The target is a dinitrogenase iron-molybdenum cofactor biosynthesis domain-containing protein from Ignavibacteriota.

Target sequence: MLNKKSKKIKSVKIISSGRIAIPAMGKTLDAFVSDSLGRAPFIIIYDVETQKFESCENPGFTLKDGSGLKVSEIILENKATILLTREIGTKAYSVLMKEHIDIHLLNSGGTVNSAIKKFLTDQQ

Starting minibinder: NPPYKKKELNVEFELLKESKDNFIFHMIIRDEKGELDLEVLISKEGKPLDIKDNSPPSTKLKVPPHIKEVVGIRVVMVTLAAQAQ

The predicted pose of the binder on its target:
């Protein structure tokens, strides 16, 4: 039982499920977030509920053209519902918005893990 | 298929102890069905270091494990903001 000096936060809405895609420079949550979406060497898919992740190699990394469409396919095929990225091109944006992916722009690099934690904490 | 789910919770907390780097909070986290009654040692950067679970077994709130971490970070942020006033 808390005392009368306790503080209350009512109606805190916390994401309890979902799969987050993050373009990354490596295969683990300790990797840095990529500066680029379509040119990222890896896409990490993080499951919020299980706290497990997987990494996908992004073949769009080496494409001369069409990298935005290819990375969009990877994100959708892996059942992501949320994208955390530092930038996004117009082709990828159009595809992912049409598919109702929740796109969040990151204002700093940092690690994949730090981006995920900040996102989950900032969601009200 | 919805893009993701949200859990709506009410949090009540009390600062029990403060050291140089850490807080100890008493926190109660509730929904319409149950509660978690926690004593949490957590860093001022928001890293939980220890959680003592005193929840009533019959009405214990069942949520994914990351929920305790996110609530803890929010409680730290509210506490630090209040102290800066």
């Amino acid at each position: 039982m808390l005392n009368k000096k306790s503080k209350k936060i009512k109606s805190v809405k916390i994401i309890s499920s979902g799969r987050i895609a993050i373009p990354a420079m490596g295969k683990t949550l300790d990797a840095f977030v990529s500066d680029s979406l379509g040119r990222a060497p890896f896409i990490i898919i993080y499951d919020v509920e299980t706290q497990k992740f997987e990494s996908c190699e992004n073949p769009g990394f080496t494409l001369k053209d069409g990298s935005g469409l290819k990375v969009s396919e990877i994100i959708l095929e892996n059942k992501a519902t949320i994208l955390l990225t530092r930038e996004i091109g117009t082709k990828a944006y159009s595809v992912l918005m049409k598919e109702h992916i929740d796109i969040h722009l990151l204002n700093s690099g940092g690690t994949v893990n730090s981006a995920i934690k900040k996102f989950l904490t900032d969601q009200q | 298929n919805p893009p993701y789910k949200k859990k709506e919770l009410n949090v009540e907390f009390e600062l029990l102890k403060e050291s140089k780097d850490n807080f100890i909070f008493h926190m109660i986290i509730r929904d319409e069905k149950g509660e978690l009654d926690l004593e949490v040692l957590i860093s001022k950067e928001g890293k939980p270091l220890d959680i003592k679970d005193n929840s009533p077994p019959s009405t214990k709130l069942k949520v994914p494990p990351h929920i305790k971490e996110v609530v803890g970070i929010r409680v730290v942020m509210v506490t630090l903001a209040a102290q800066a006033q």

Every structure and outcome here reflects a computational model's view of the interface, not an experiment.

## Design 1: Y4S+V11M

The binder's loop residue Y4 rests on target I15 and I82 and hydrogen-bonds to D102, while V11, in its first strand, pairs with the target's I9 backbone. With Y4S+V11M, predicted binding stays about flat, so the starting design remains the parent. The pose shifts: S4 only grazes target T81, and M11 pairs with V12. Binder K6 takes over I82 and D102, which may offset the lost tyrosine.

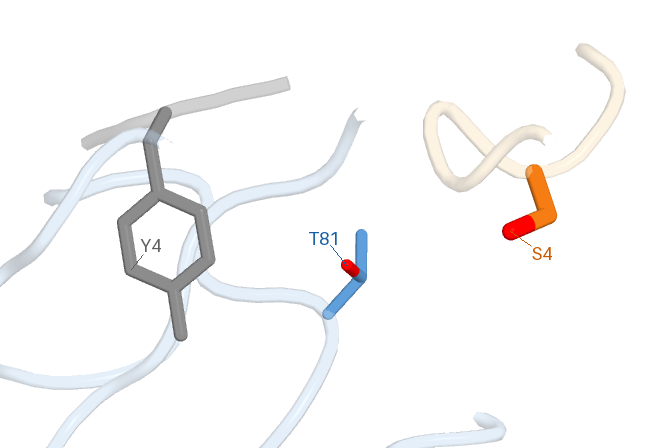
Y4S near target T81, with the old binder overlaid on the new pose; old side chains are gray, new ones orange and target residues blue. Throughout, dashed lines are the polar contacts of just the one model drawn; the text counts only contacts that most of the models share.

## Design 2: K6R

In the parent, loop residue K6 lies against target I14 and I15. The K6R variant is predicted to perform worse. The model cannot place it reliably; since the charge is unchanged, arginine's broader tip may be the difficulty.

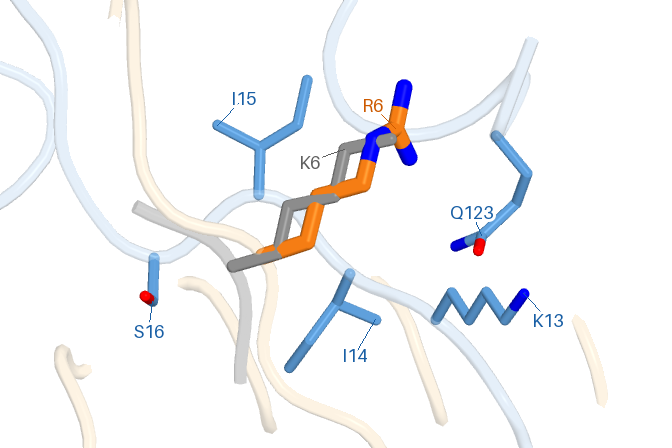
K6R with target K13, I14, I15 and S16.

## Design 3: P3L+V11E

Binder P3 leans on target T81 and hydrogen-bonds to it through the backbone, and V11 pairs with I9. Carrying P3L+V11E, the binder is severely impaired in predicted binding. No trustworthy pose emerges. A looser loop or a charge near hydrophobic target residues could each be responsible.

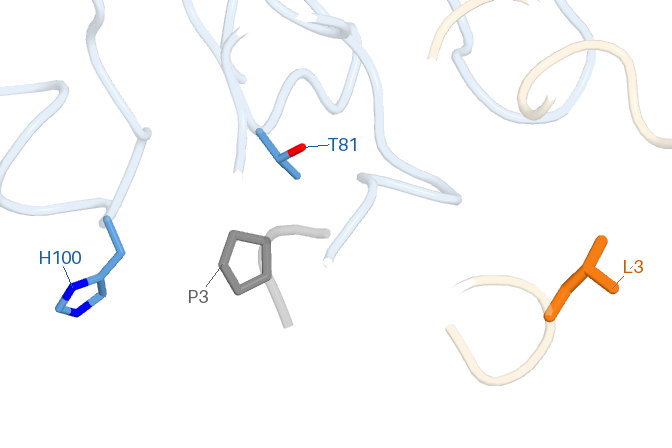
P3L near target T81 and H100, overlaid on the parent's pose.

## Design 4: N10D+M77R

Binder N10, in the first strand, hydrogen-bonds to the target's S11 backbone; M77, in the helix, has no consistent contact. N10D+M77R boosts predicted binding, and this design becomes the parent. D10 keeps the hydrogen bond and adds a salt bridge to target K10, while R77 hydrogen-bonds to T121 and forms a salt bridge with D122. Both meet an opposite charge, so either or both could explain the gain.

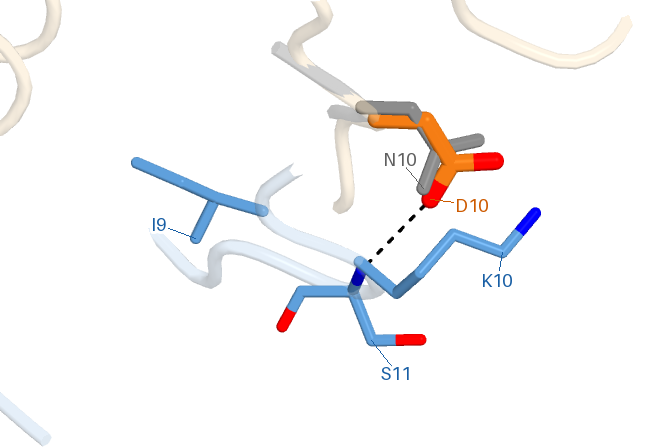
N10D with target I9, K10 and S11.

## Design 5: E69Q

E69, on the binder's helix, forms a salt bridge with target K117. With E69Q, binding is expected to go down. The neutral amide finds no lasting partner, and binder H66 and R74 also lose contacts, suggesting that the charge pair helps seat the helix in this pose.

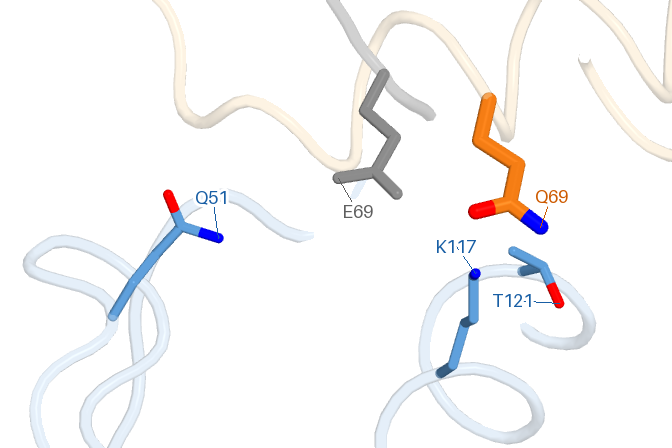
E69Q with target Q51, K117 and T121.

## Design 6: Y4F

Binder Y4 still sets its ring on target I15 and I82 and its hydroxyl on D102. Y4F is predicted to perform worse than the parent. The ring keeps both isoleucines, but the hydrogen bond disappears and some helix contacts rearrange. D102 seems to need a polar partner, which K6 supplied when Y4 was replaced in design 1.

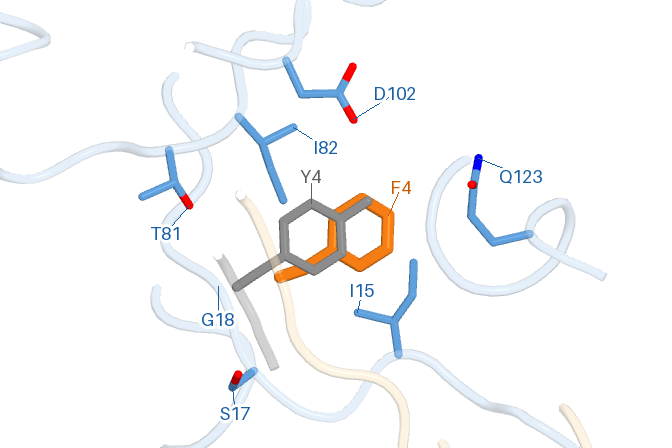
Y4F with target I15, I82 and D102 among the surrounding residues.

## Design 7: K6M+E8I

Binder K6 contacts target I14 and I15, and strand residue E8 hydrogen-bonds to S11 and lies against K13. With K6M+E8I, the binder is heavily impaired in modelled binding. Its placement becomes uncertain. Removing two charged groups from a partly polar surface is a plausible cause, though their effects cannot be separated.

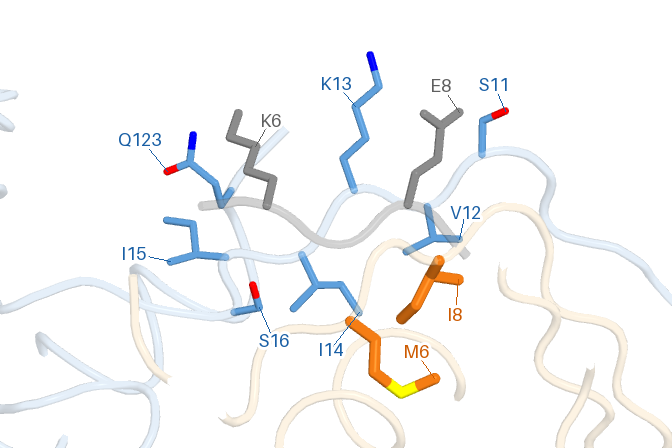
K6M+E8I along target S11 to S16, overlaid on the parent's pose.

## Design 8: P2D

P2, in the binder's opening loop, makes no persistent contact. P2D reduces predicted binding. The aspartate finds no partner either, while binder E14 loses target N3 and R74 loses a hydrogen bond to T121. Local contacts do not explain these distant changes.

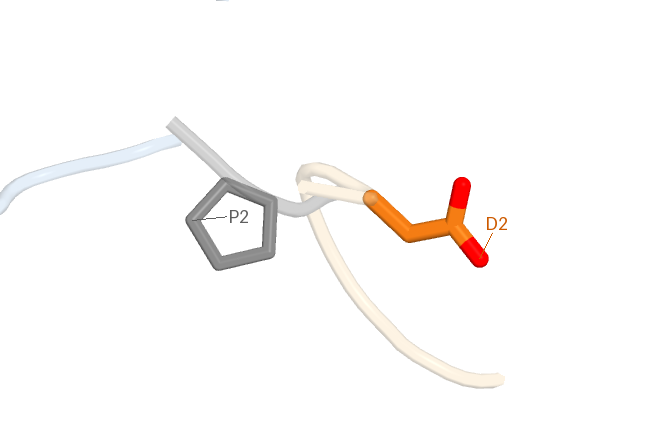
P2D, with no target residue close enough to show.

## Design 9: V11W

Binder V11 pairs with target I9 through its backbone. With V11W, predicted binding falls sharply. The model settles on no convincing pose. Flexible methionine was accommodated in design 1, so the large, rigid indole probably crowds the paired strands.

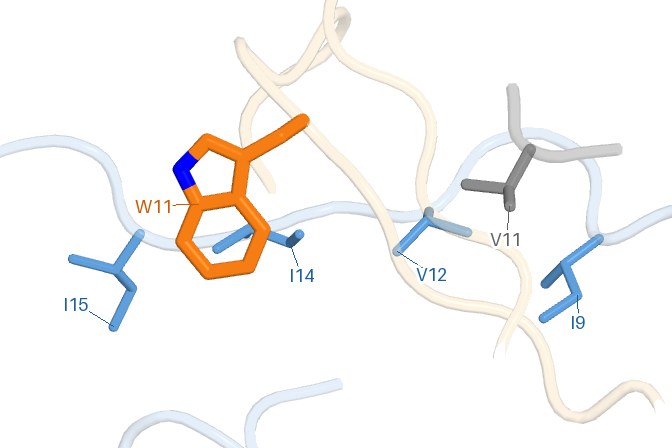
V11W near target I9, V12, I14 and I15, overlaid on the parent's pose.

## Design 10: K7R+L9E+K68M

In the binder's first strand, K7 pairs with target I14 and touches S16, and L9 pairs with S11 and V12. Helix residue K68 has no regular contact. K7R+L9E+K68M is predicted to outperform the parent and replaces it.

The strand slides by about two residues. E9 now pairs with target I14 and hydrogen-bonds to S16, while R7 pairs with S16 and S17 and forms a salt bridge with E49. Binder K6 takes over I82 and D102 from Y4, which moves to target K79. M68 stays out of contact. The new polar interactions probably favor this register, although this design alone cannot apportion the credit.

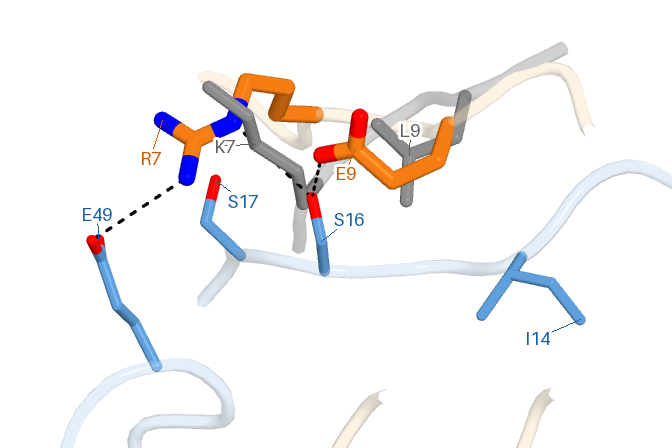
K7R+L9E with target I14, S16, S17 and E49, the old binder overlaid on the new pose.

## Design 11: K6Y+F13L

Binder K6 now lies across target I15 and I82 and forms a salt bridge with D102. Strand residue F13 pairs with target K10 and covers K10 to V12. Carrying K6Y+F13L, the binder is greatly impaired in predicted binding. No reliable pose remains, perhaps because one end of the strand loses a charge pair and the other an aromatic contact.

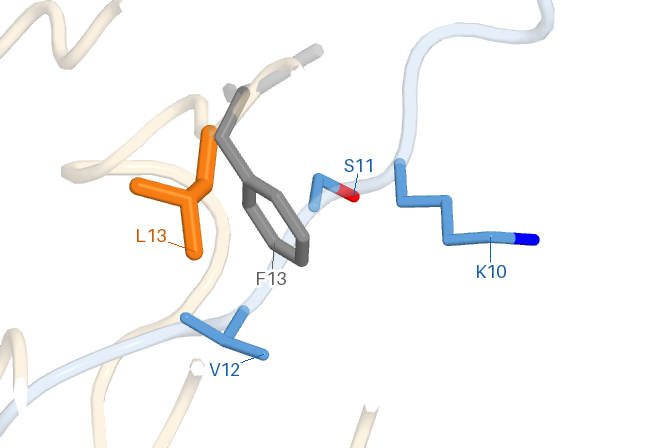
F13L with target K10, S11 and V12, overlaid on the parent's pose.

## Design 12: R7Y+V11K+R74L

Binder R7 reaches target E49, and V11 sits on V12. From the helix, R74 lies against target I14 and T121 to Q123 and hydrogen-bonds to the K13 and D122 backbones. R7Y+V11K+R74L drastically reduces predicted binding. The model cannot dock it with confidence. Losing either arginine's polar contacts, or putting a charge against V12, could contribute.

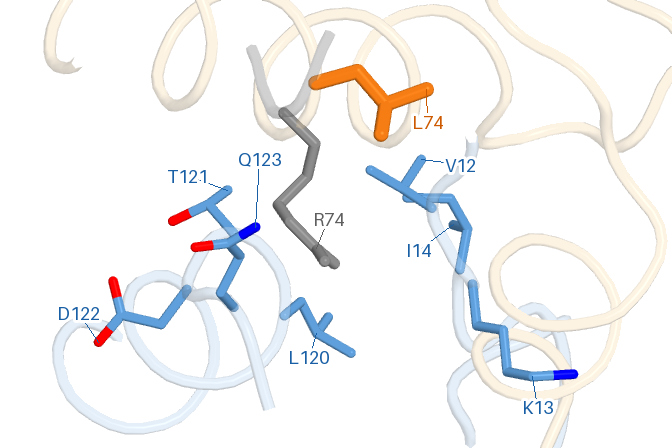
R74L with target V12 to I14 and L120 to Q123, overlaid on the parent's pose.

## Design 13: K6D+E8M+R74M

Binder K6 holds target D102, E8 lies on K13 and I15, and R74 bridges the target's strand and the end of its helix. With K6D+E8M+R74M, binding is expected to drop steeply. The binder adopts a different pose, with D6 on target K13 and I15, M8 on S11 to K13, and M74 on I9 and V12. Repulsion between D6 and target D102 may disfavor the parent's pose, as may losing R74's hydrogen bonds.

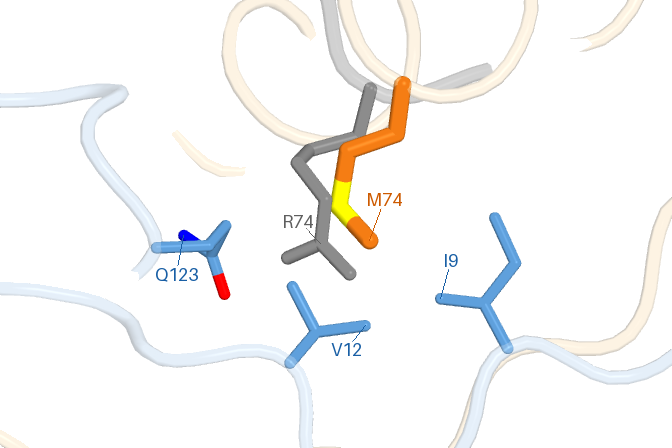
R74M with target I9, V12 and Q123, the old binder overlaid on the new pose.

## Design 14: K5E+R7Q+E8D

Binder K5 only brushes target S17, G18 and T81, whereas R7 engages S16, S17 and E49, and E8 rests on K13 and I15. K5E+R7Q+E8D is predicted to perform far worse than the parent. Its pose is unresolved. Glutamine cannot keep the E49 salt bridge and aspartate has less reach, but no single cause is isolated.

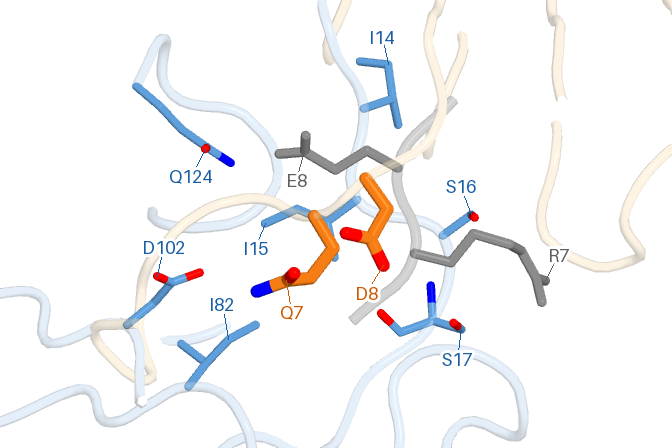
R7Q+E8D near target I14 to S17, I82 and D102, overlaid on the parent's pose.

## Design 15: V71I

V71, on the binder's helix, contacts target I14. With V71I, the binder is improved in predicted binding and becomes the parent. Isoleucine touches the same residue, and its extra carbon probably fills the hydrophobic space more snugly.

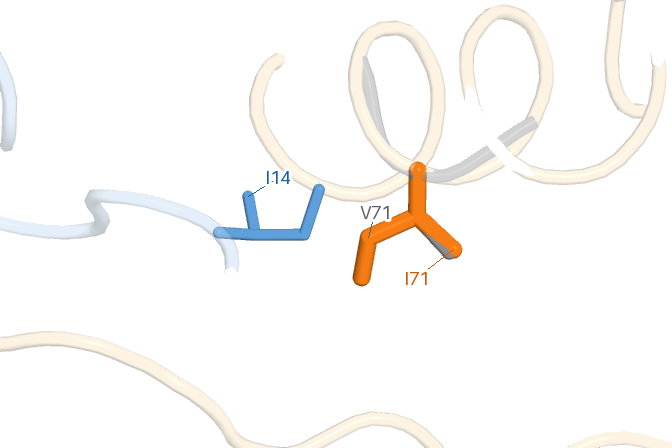
V71I against target I14.

## Design 16: E9L

Binder E9 pairs with the target's I14 backbone and hydrogen-bonds to S16. E9L strongly reduces predicted binding. The strand slips back to its original register: L9 pairs with target S11 and V12, binder Y4 returns to I15 and I82, and K6 loses D102. This single reversal suggests that E9 holds the newer register, probably through a side-chain hydrogen bond that leucine cannot make.

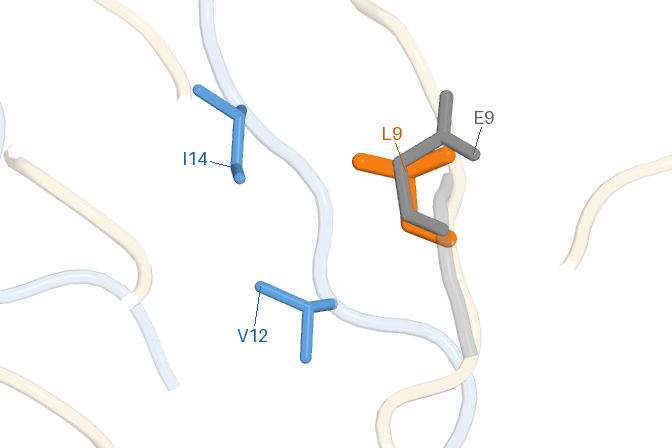
E9L with target V12 and I14, the old binder overlaid on the new pose.

## Design 17: K5L+V11Q+E12D

Binder K5 and E12 make only glancing contacts, near target S17 and K10 respectively, while V11 pairs with and rests on V12. With K5L+V11Q+E12D, predicted binding plunges. No dependable pose is found. A polar amide against target V12 is one suspect, but the other mutations may contribute.

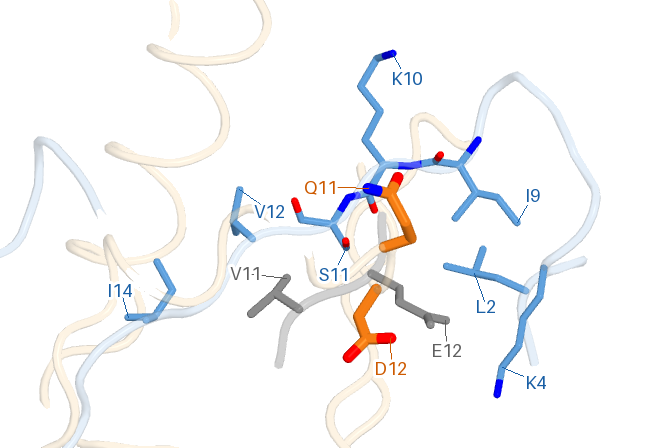
V11Q+E12D near target I9 to V12, overlaid on the parent's pose.

## Design 18: E9L+S19T

Binder E9 engages target I14 and S16, and loop residue S19 has no stable contact. E9L+S19T is predicted to perform much worse than the parent. T19 makes no lasting contact either, and the strand slips back as in design 16, so E9L probably accounts for the loss.

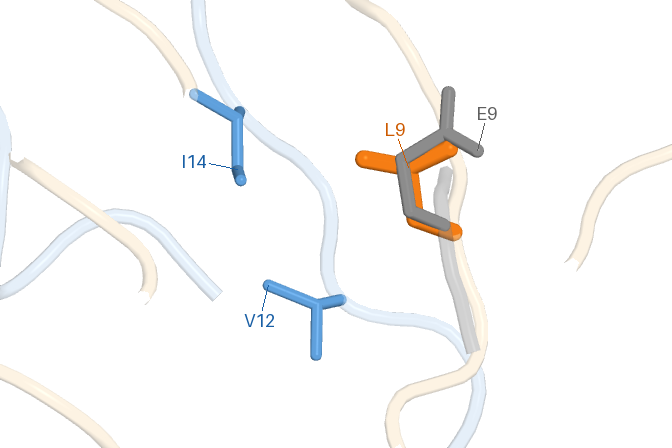
E9L with target V12 and I14, the old binder overlaid on the shifted pose.

## What the target wants

Design 15 is the best overall, carrying K7R+L9E+N10D+K68M+V71I+M77R. It has a confidently modelled interface and is predicted to bind far better than the starting design.

Final sequence: NPPYKKREEDVEFELLKESKDNFIFHMIIRDEKGELDLEVLISKEGKPLDIKDNSPPSTKLKVPPHIMEVIGIRVVRVTLAAQAQ

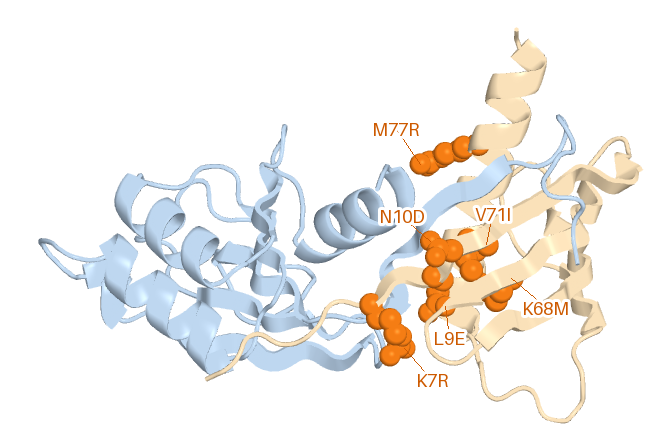
The final complex, with the target pale blue, the binder pale orange and the mutated side chains as orange spheres.

The predictions favor a binder strand paired along target K10 to S17, with E9 hydrogen-bonding to S16 to hold the register. Complementary charges surround it: binder K6 meets target D102, R7 meets E49, and D10, in the final register, meets K13. Binder V11 and F13 supply hydrophobic cover for target V12.

On the binder's helix, the model favors isoleucine at 71 against target I14, with V70 and I73 on T121. Arginines at 74 and 77 engage the end of the target's helix, around T121 to Q123. Support for binder 7, 10, 13, 74 and 77 is less direct, since these changed only in combinations.

The predictions argue against leucine at binder position 9, tryptophan at 11 and aspartate at 2. Every design replacing K6 fares worse, and in the earlier register so do those removing E69's charge or leaving target D102 without a polar partner.